# Nanobody variants against quinol monooxygenase YgiN

Target, quinol monooxygenase YgiN from Bacteroidota: MHIYLTAFIKAAPGKEAALKDFLLNMVSESKKEAACLRYDLQEEVGQPGSFIFHELWESEEGLTAHNSTPHIKAFAAEAPNLLGAPVQIIKGHLVTK

Starting nanobody, numbered sequentially along the chain: EVQLQASGGGLVQAGGSLRLSCAASGSDYFRYSMAWYRQSPGKERELVAKSEFGRTNYADSVKGRFTISNDAAKNTVDLQMNSLKPEDTAVYYCNAQVAPFPSPNDEYYDVWGQGTQVTVSS

The two are predicted to dock like this:
Amino acid sequence: MHIYLTAFIKAAPGKEAALKDFLLNMVSESKKEAACLRYDLQEEVGQPGSFIFHELWESEEGLTAHNSTPHIKAFAAEAPNLLGAPVQIIKGHLVTK
Amino acid sequence: EVQLQASGGGLVQAGGSLRLSCAASGSDYFRYSMAWYRQSPGKERELVAKSEFGRTNYADSVKGRFTISNDAAKNTVDLQMNSLKPEDTAVYYCNAQVAPFPSPNDEYYDVWGQGTQVTVSS
């Protein structure tokens, strides 16, 4: 069962560019994962430093493995330096045909 | 489960410096709020320094002398203590608020480390 995931990530004040650069590298690394079918990063219009991930994972197992990768562990370790709010994550299943 | 391990305490002369470290074990967790508390004999545990979402807060008694920082490479939260005074003598405890991935609200909780003794001789 494919897993759709939307994440909201907001930079701490003054960390907008640093977070963006970090997330772009995380996109590059995440796309190398075989289970990663989509890993799109958007920045909210008019809100520098407010980022949105749209992700698609082949399976729950693939998403679980993703959360243990070095690039996600690096993000978790940098989060205290870069984030201005808790990461919000919403997992969904497709309901359209 | 996340566990915190504080280290770096010891005996130091007044005016000296110490650096405390709080290492987090485990993975797959965000650490959003990280703090150092201290407790002197006969007193309640008090906040010393807190780091949360790009903001830092310090107890008035330590401002300008103590600095809290996150060392992402070591996965530690450090407290640099300069210009130490006998009044800083206490057991120091680290604390973090953590959320696992994915981050459901009902798993957001505090974790405490074991204390490390700091003794400042006059």

All structures and binding effects described here were computed by a structure prediction model, and none was measured in a laboratory.

## Variant 1: D28N, P102S, P104A

In the starting nanobody, D28 in CDR1 grazed target N67 and S68. In CDR3, P102 brushed target N67 and I89, while P104 had no lasting contact. With all three replaced, predicted affinity was higher, and this variant became the current lead.

Binder N28 kept the same light contacts, and neither S102 nor A104 engaged the target steadily. The contacts did not explain the gain, although removing a charge or freeing the loop from two prolines may have helped.

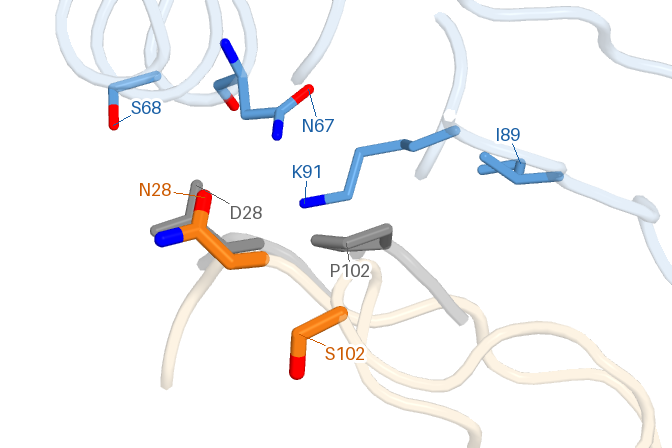
D28N and P102S beside target N67, S68, I89 and K91, with old side chains in gray, new ones in orange and target residues in blue. Only one of the repeated predictions is pictured each time, with dashes for its possible hydrogen bonds; a bond that most other predictions lack is treated as absent in the text.

## Variant 2: R31E, N105H

Binder R31 in CDR1 lightly touched target P80, and N105 in CDR3 hydrogen-bonded to the backbone of target I89. The variant was predicted to bind far more weakly than the current lead.

H105 lost that bond, and E31 only skimmed target A79 and P80. The binder appeared to shift: it gained contacts with target L83, Q88 and the P80 backbone, but its M34 and N70 stopped packing against P80. The lost bond, the charge reversal or both could have been responsible.

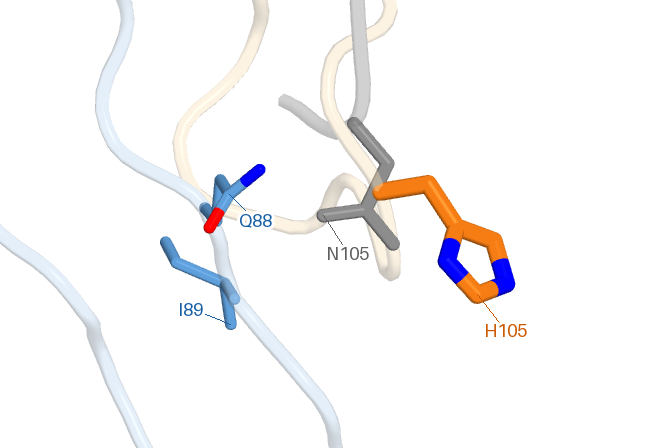
N105H shown with target Q88 and I89.

## Variant 3: R31I, F101Y, N105D

F101 in CDR3 rested against target N67, I72 and A76, while binder R31 grazed target P80 and binder N105 bonded to the target I89 backbone. Together the replacements were predicted to be strongly deleterious.

No reliable binding pose emerged, so new contacts could not be read. An added hydroxyl on the contacting ring, or a carboxylate facing the target backbone, may have been hard to accommodate.

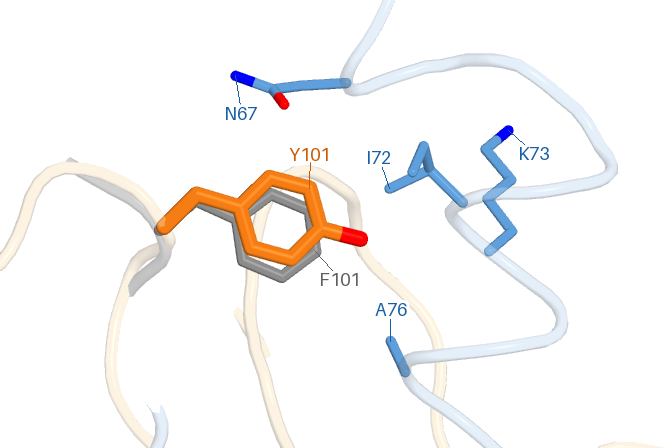
F101Y among target N67, I72, K73 and A76.

## Variant 4: F53M, G54I, F101N

In CDR2, F53 lay across the target loop G84, A85 and P86, and G54 brushed target A12 and L83. Binder F101 covered target N67, I72 and A76. Predicted affinity was much lower than for the current lead.

The model could not place this nanobody with confidence. Two aromatic contacts had been removed at once, and a branched side chain in place of glycine may also have strained CDR2.

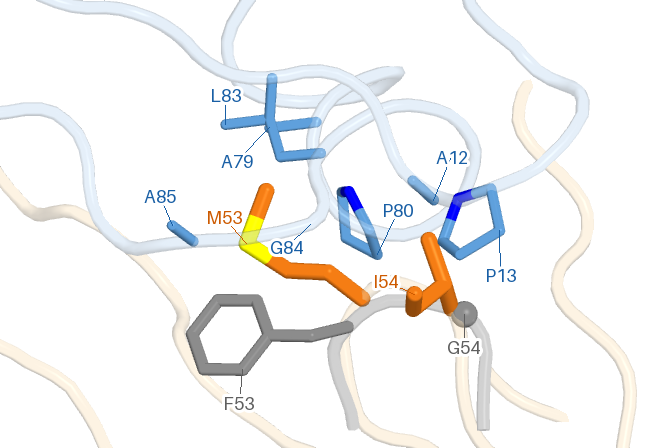
F53M and G54I, laid onto the earlier design's pose, near target A12, P80, L83, G84 and A85.

## Variant 5: N28F, Y29K, Y108H

Binder N28 sat at the edge of target N67 and S68, its neighbor Y29 skimmed target A76, and Y108 in CDR3 leaned on target P86. This variant was expected to be a much weaker binder.

Its position on the target was uncertain, leaving no contacts to explain the loss. New bulk and charge in CDR1 might have disturbed the adjacent F30, which packed against target F75, A76, A79 and V87.

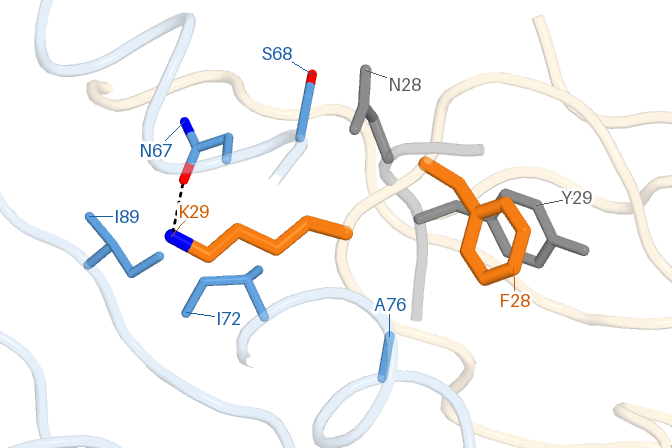
N28F and Y29K with target N67, S68, I72, A76 and I89.

## Variant 6: N28Q, R31I, F101G

Binder N28 and R31 made glancing contacts, the first with target N67 and S68 and the second with P80. Binder F101 packed against target N67, I72 and A76. The combination was predicted to destabilize the complex severely.

No dependable pose was found. Deleting the F101 side chain seemed a likely cause, since glycine offers almost no packing surface, but the CDR1 replacements could have contributed.

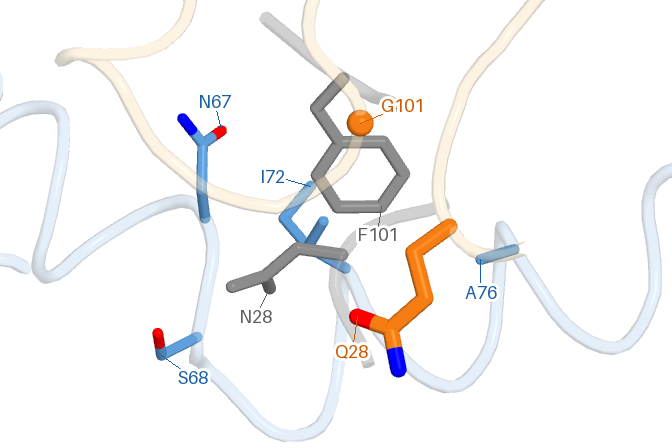
F101G and N28Q opposite target N67, S68, I72 and A76.

## Variant 7: R31I, F53Y, N105D

In the current lead, R31 brushed target P80, F53 covered target G84 through P86, and N105 bonded to the target I89 backbone. Replacing them gave a far lower predicted affinity.

Y53 preserved the ring packing, and new backbone hydrogen bonds formed to target A76 and P80. However, D105 had no steady contact, binder M34 and N70 no longer packed against target P80, and binder A72 lost its packing with target A77. These losses apparently outweighed the added bonds.

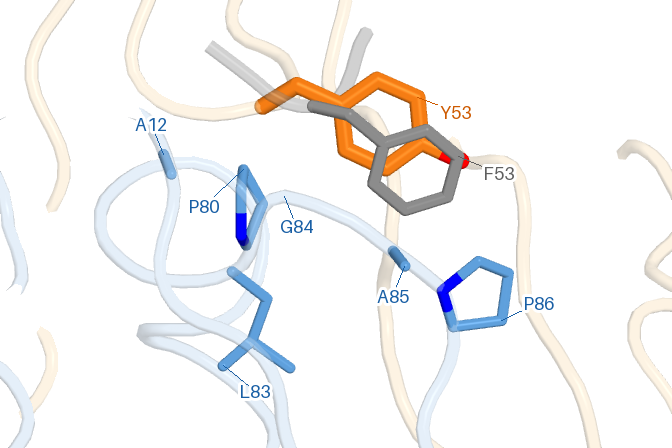
F53Y beside target P80, L83, G84, A85 and P86.

## Variant 8: F53V, Y108V

Binder F53 and Y108 both pressed on target P86, with F53 extending over target G84 and A85. With valine at both positions, the nanobody was predicted to bind much more weakly.

The model did not settle on an arrangement. A short, branched valine probably could not cover this loop as a flat ring did, though the two replacements were not separated.

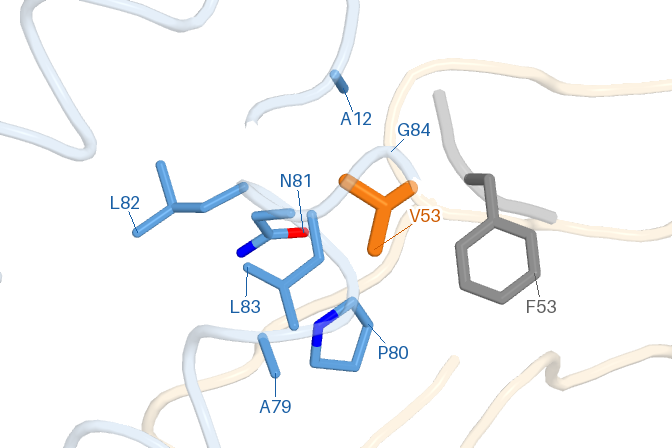
F53V, superimposed on the earlier design's pose, with target A12 and A79 through G84.

## Variant 9: F30Y, Y32D

In CDR1, F30 nestled among target F75, A76, A79 and V87, while Y32 lay against target P86 and hydrogen-bonded to the V87 backbone. The pair of replacements was predicted to be highly deleterious.

No trustworthy pose resulted. The nonpolar surroundings of position 30 may have been a poor home for a hydroxyl, and the charge on D32 may have added a desolvation cost.

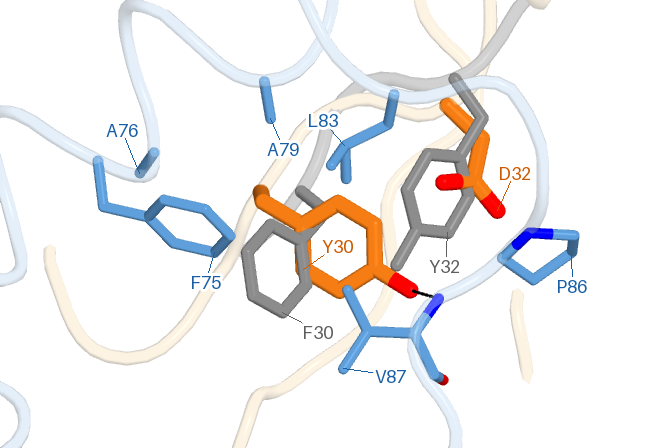
F30Y and Y32D with target F75, A76, A79, P86 and V87.

## Variant 10: N28T, Y29V, F53N

Binder N28 lightly met target N67 and S68, binder Y29 grazed target A76, and binder F53 rested on the target loop from G84 to P86. Predicted affinity fell far below that of the current lead.

The binding geometry was unresolved. Exchanging a broad hydrophobic ring for a small polar amide plausibly cost packing, while two β-branched residues could have reshaped CDR1.

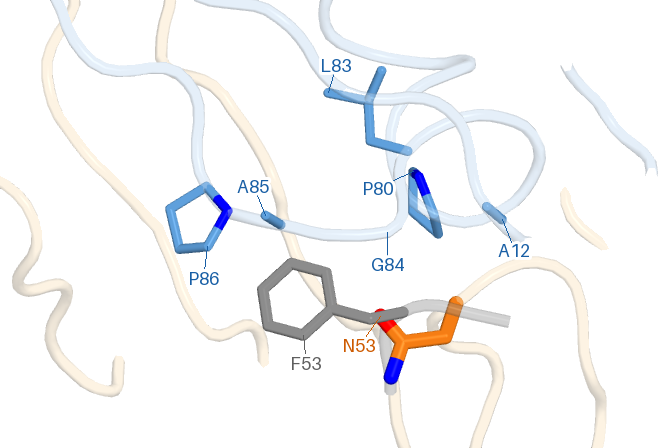
F53N facing target P80, L83, G84, A85 and P86.

## Variant 11: N28H, R31K, Y108G

Binder N28 skimmed target N67 and S68, binder R31 brushed target P80, and binder Y108 packed against target P86. The variant was predicted to bind more tightly and became the current lead.

H28 packed against target N67 and hydrogen-bonded to both its backbone and target S68. K31 kept the positive charge and light contact, while G108 made no lasting contact. Histidine's polar ring seemed well suited to this polar end of the site, but its contribution was not isolated. The Y108 ring was evidently dispensable in this combination.

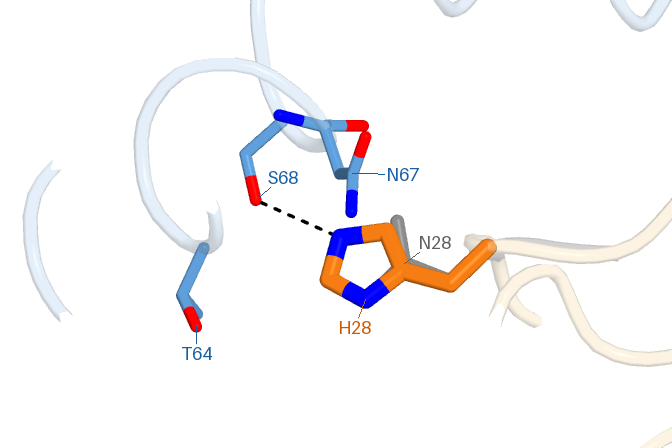
N28H next to target T64, N67 and S68.

## Variant 12: H28N, F101L

Binder H28 held target N67 and S68 through hydrogen bonds, and binder F101 spanned target N67, I72 and A76. Changing both was predicted to destabilize the complex greatly.

N28 returned to faint contact, and L101 packed only against target N67. Leucine is hydrophobic too, but it apparently lacked the reach to cover target I72 and A76. Either loss could have mattered.

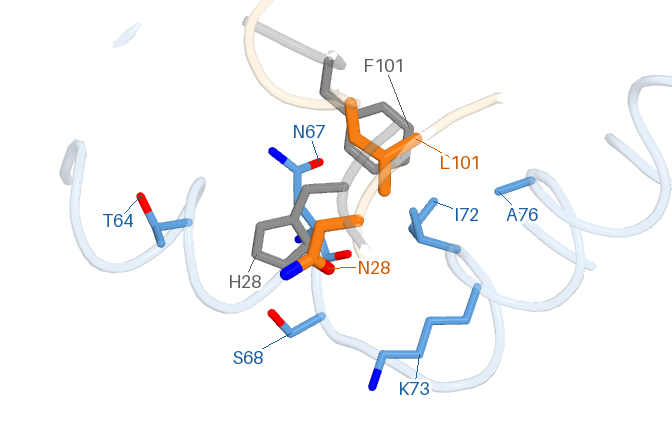
F101L and H28N with target N67, S68, I72 and A76.

## Variant 13: F30I, G54D, F101L

In the current lead, F30 contacted target F75, A76, A79 and V87, G54 grazed target A12 and L83, and F101 lay on target N67, I72 and A76. The result was expected to be a far weaker binder.

I30 no longer reached target V87, L101 again kept only target N67, and binder H28 lost its hydrogen bonds. Fresh packing, including D54 against target A12, seemingly could not make up for the reduced coverage.

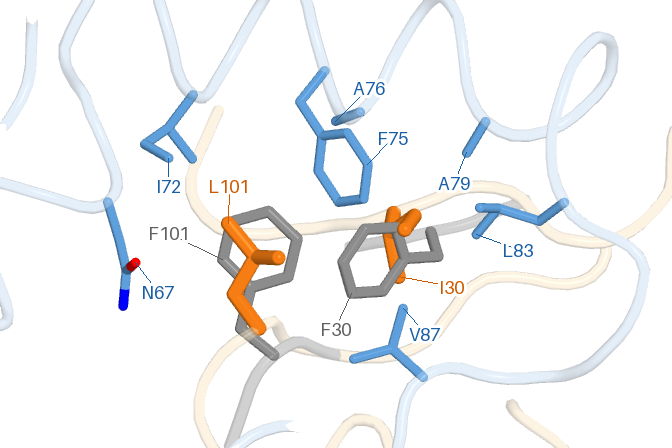
F30I and F101L among target N67, I72, F75, A76, A79 and V87.

## Variant 14: Y29M, N105T

Binder Y29 just reached target A76, while binder N105 packed against target Q88 and bonded to the I89 backbone. Predicted affinity was much lower after these replacements.

M29 kept the light contact, but T105 merely brushed target V87. Packing also disappeared between binder H28 and target N67, and between binder A104 and target I89. Threonine's hydroxyl sits closer to the main chain than asparagine's amide and perhaps could not reach the target strand, though an effect of M29 remained possible.

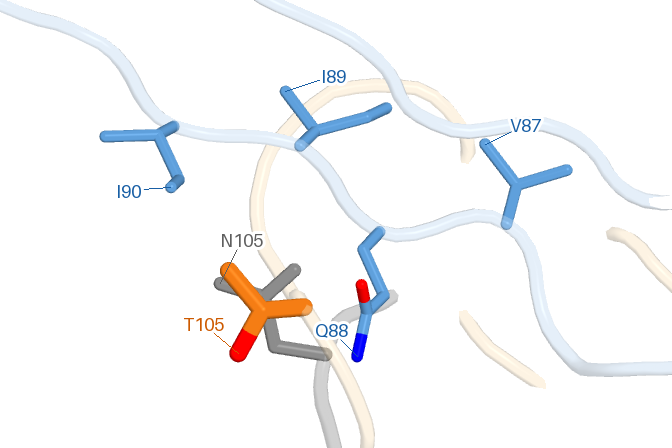
N105T alongside target V87, Q88, I89 and I90.

## Variant 15: Y32N, R55K

Binder Y32 leaned on target P86 and bonded to the V87 backbone, whereas R55 in CDR2 had no persistent target contact. These replacements were predicted to be beneficial and were carried forward in the current lead.

N32 only grazed target P86, and K55 still had no steady contact. Binder H28 also lost its bond to the target N67 backbone, and binder F101 its packing with target A76. The contacts therefore offered no explanation for the gain.

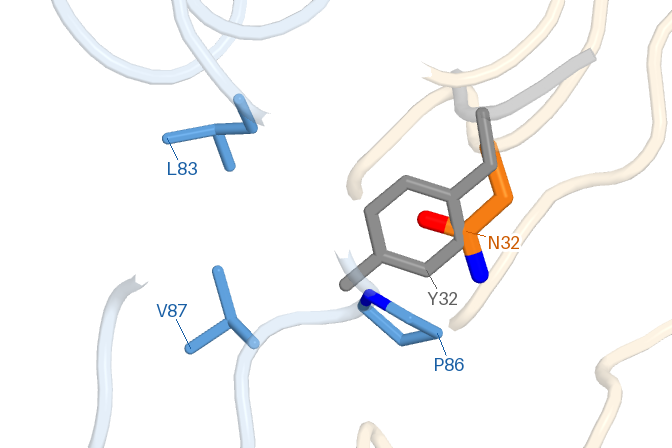
Y32N near target L83, P86 and V87.

## Variant 16: H28T, K31M, F53A

In the current lead, H28 packed against target N67 and bonded to S68, K31 skimmed target A76 and P80, and F53 covered target G84 through P86. Far weaker binding was predicted for the variant.

The nanobody could not be positioned reliably. Alanine would leave much of the target loop uncovered, and the loss of the histidine or the positive charge may have compounded that.

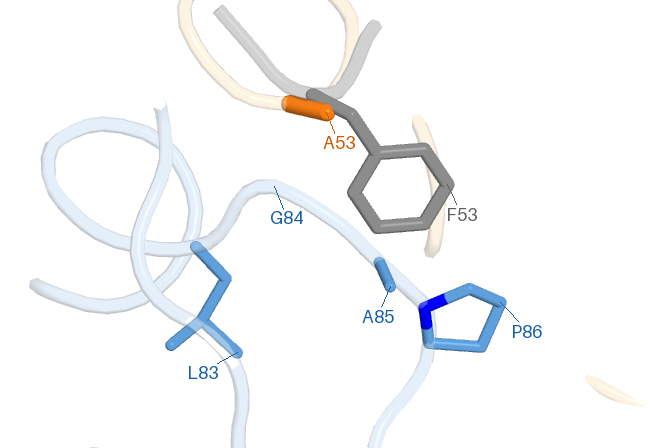
F53A, placed on the earlier design's pose, with target L83, G84, A85 and P86.

## Variant 17: F30V, N105E

Binder F30 filled the patch formed by target F75, A76, A79 and V87, and binder N105 engaged target Q88 and I89. The two replacements were predicted to destabilize the complex substantially.

V30 made only marginal contact with target A79 and L83, and E105 had no steady partner. Binder F101 gained packing against target F75, perhaps using the vacated space. Valine was probably too small for the patch, and glutamate a poor match for the strand backbone.

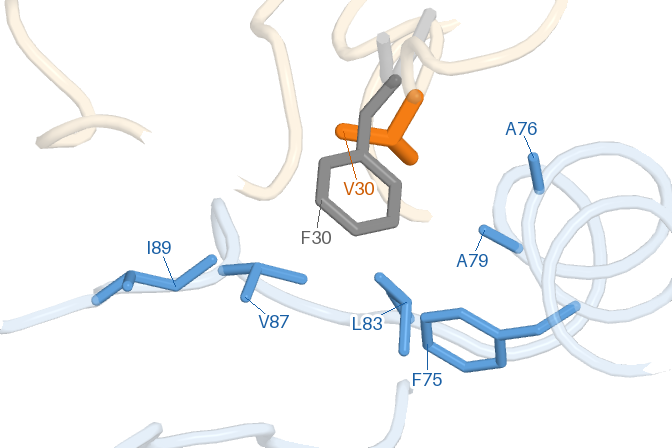
F30V surrounded by target F75, A76, A79, L83 and V87.

## Variant 18: K31L, N105K

Binder K31 lightly touched target A76 and P80, while binder N105 lay against target Q88 and bonded to the I89 backbone. This variant was expected to be a much weaker binder than the current lead.

No clear binding mode emerged. A long, flexible lysine may have failed to reproduce the compact amide's bond, and removing the charge at position 31 could also have been costly.

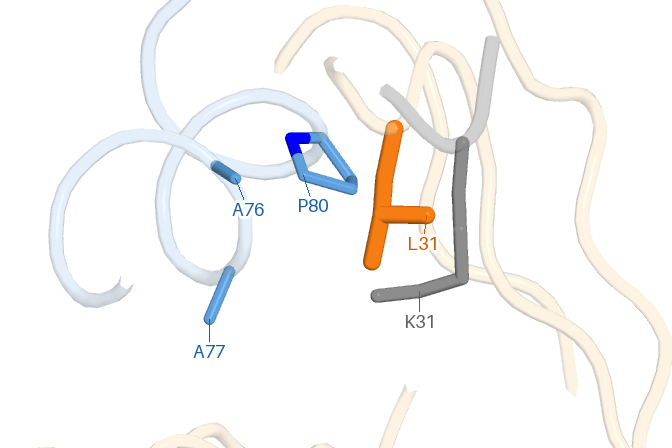
K31L beside target A76, A77 and P80.

## Variant 19: N32L, F53L, F101Y

In the current lead, N32 brushed target P86, F53 lay over target G84 through P86, and F101 packed against target N67 and I72. Predicted affinity was far lower with the three replacements.

The pose was too uncertain to interpret. Leucine lacks the flat face of F53 and tyrosine adds polarity to F101, so even these conservative exchanges may have spoiled the fit, although N32L could not be excluded.

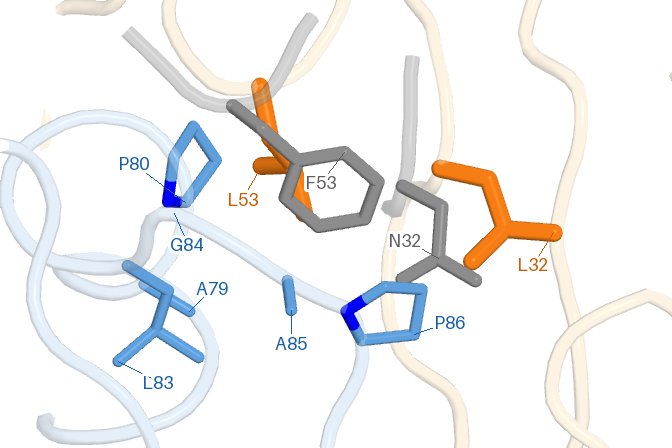
F53L and N32L with target P80, L83, G84, A85 and P86.

## The final design and what the target wants

Variant 15 was the best design overall, with a predicted affinity far higher than that of the start and a confidently modelled interface. It carried D28H, R31K, Y32N, R55K, P102S, P104A and Y108G.

Final nanobody: EVQLQASGGGLVQAGGSLRLSCAASGSHYFKNSMAWYRQSPGKERELVAKSEFGKTNYADSVKGRFTISNDAAKNTVDLQMNSLKPEDTAVYYCNAQVAPFSSANDEGYDVWGQGTQVTVSS

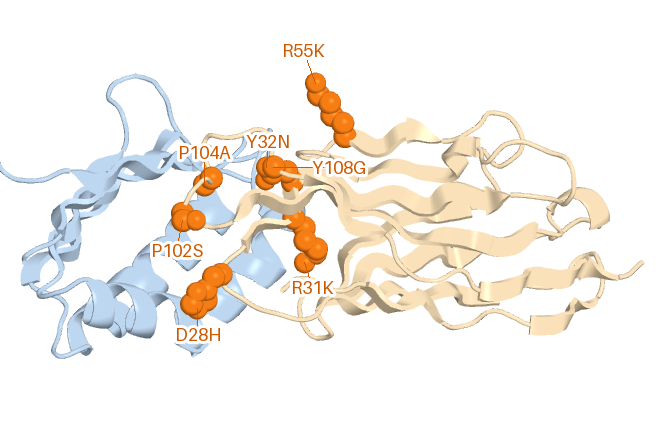
The whole final complex, with the target in pale blue, the binder in pale orange and side chains that differ from the start as orange spheres.

The predictions favored three binder phenylalanines on largely nonpolar surfaces: F30 against target F75, A76, A79 and V87, F53 across the target G84 to P86 loop, and F101 against target N67 and I72. Around them, they favored polar side chains able to hydrogen-bond, with H28 reaching target S68 and N105 meeting the target I89 backbone. Binder A104 also packed against I89. Binder M34 and the framework residues N70, A72 and N75 lined the target helix from A77 to N81, but were never varied.

Every variant that replaced one of the three phenylalanines, even with tyrosine or leucine, had a much lower predicted affinity. So did every variant that replaced N105 or removed the positive charge at binder position 31. Because replacements always came in groups, these were patterns rather than isolated effects. The tyrosines at binder positions 32 and 108 and the prolines at 102 and 104 could be given up. Overall, the predictions favored preserving the three rings, the amide at 105 and a basic residue at 31, with histidine at 28, and avoiding new contacts gained at their expense.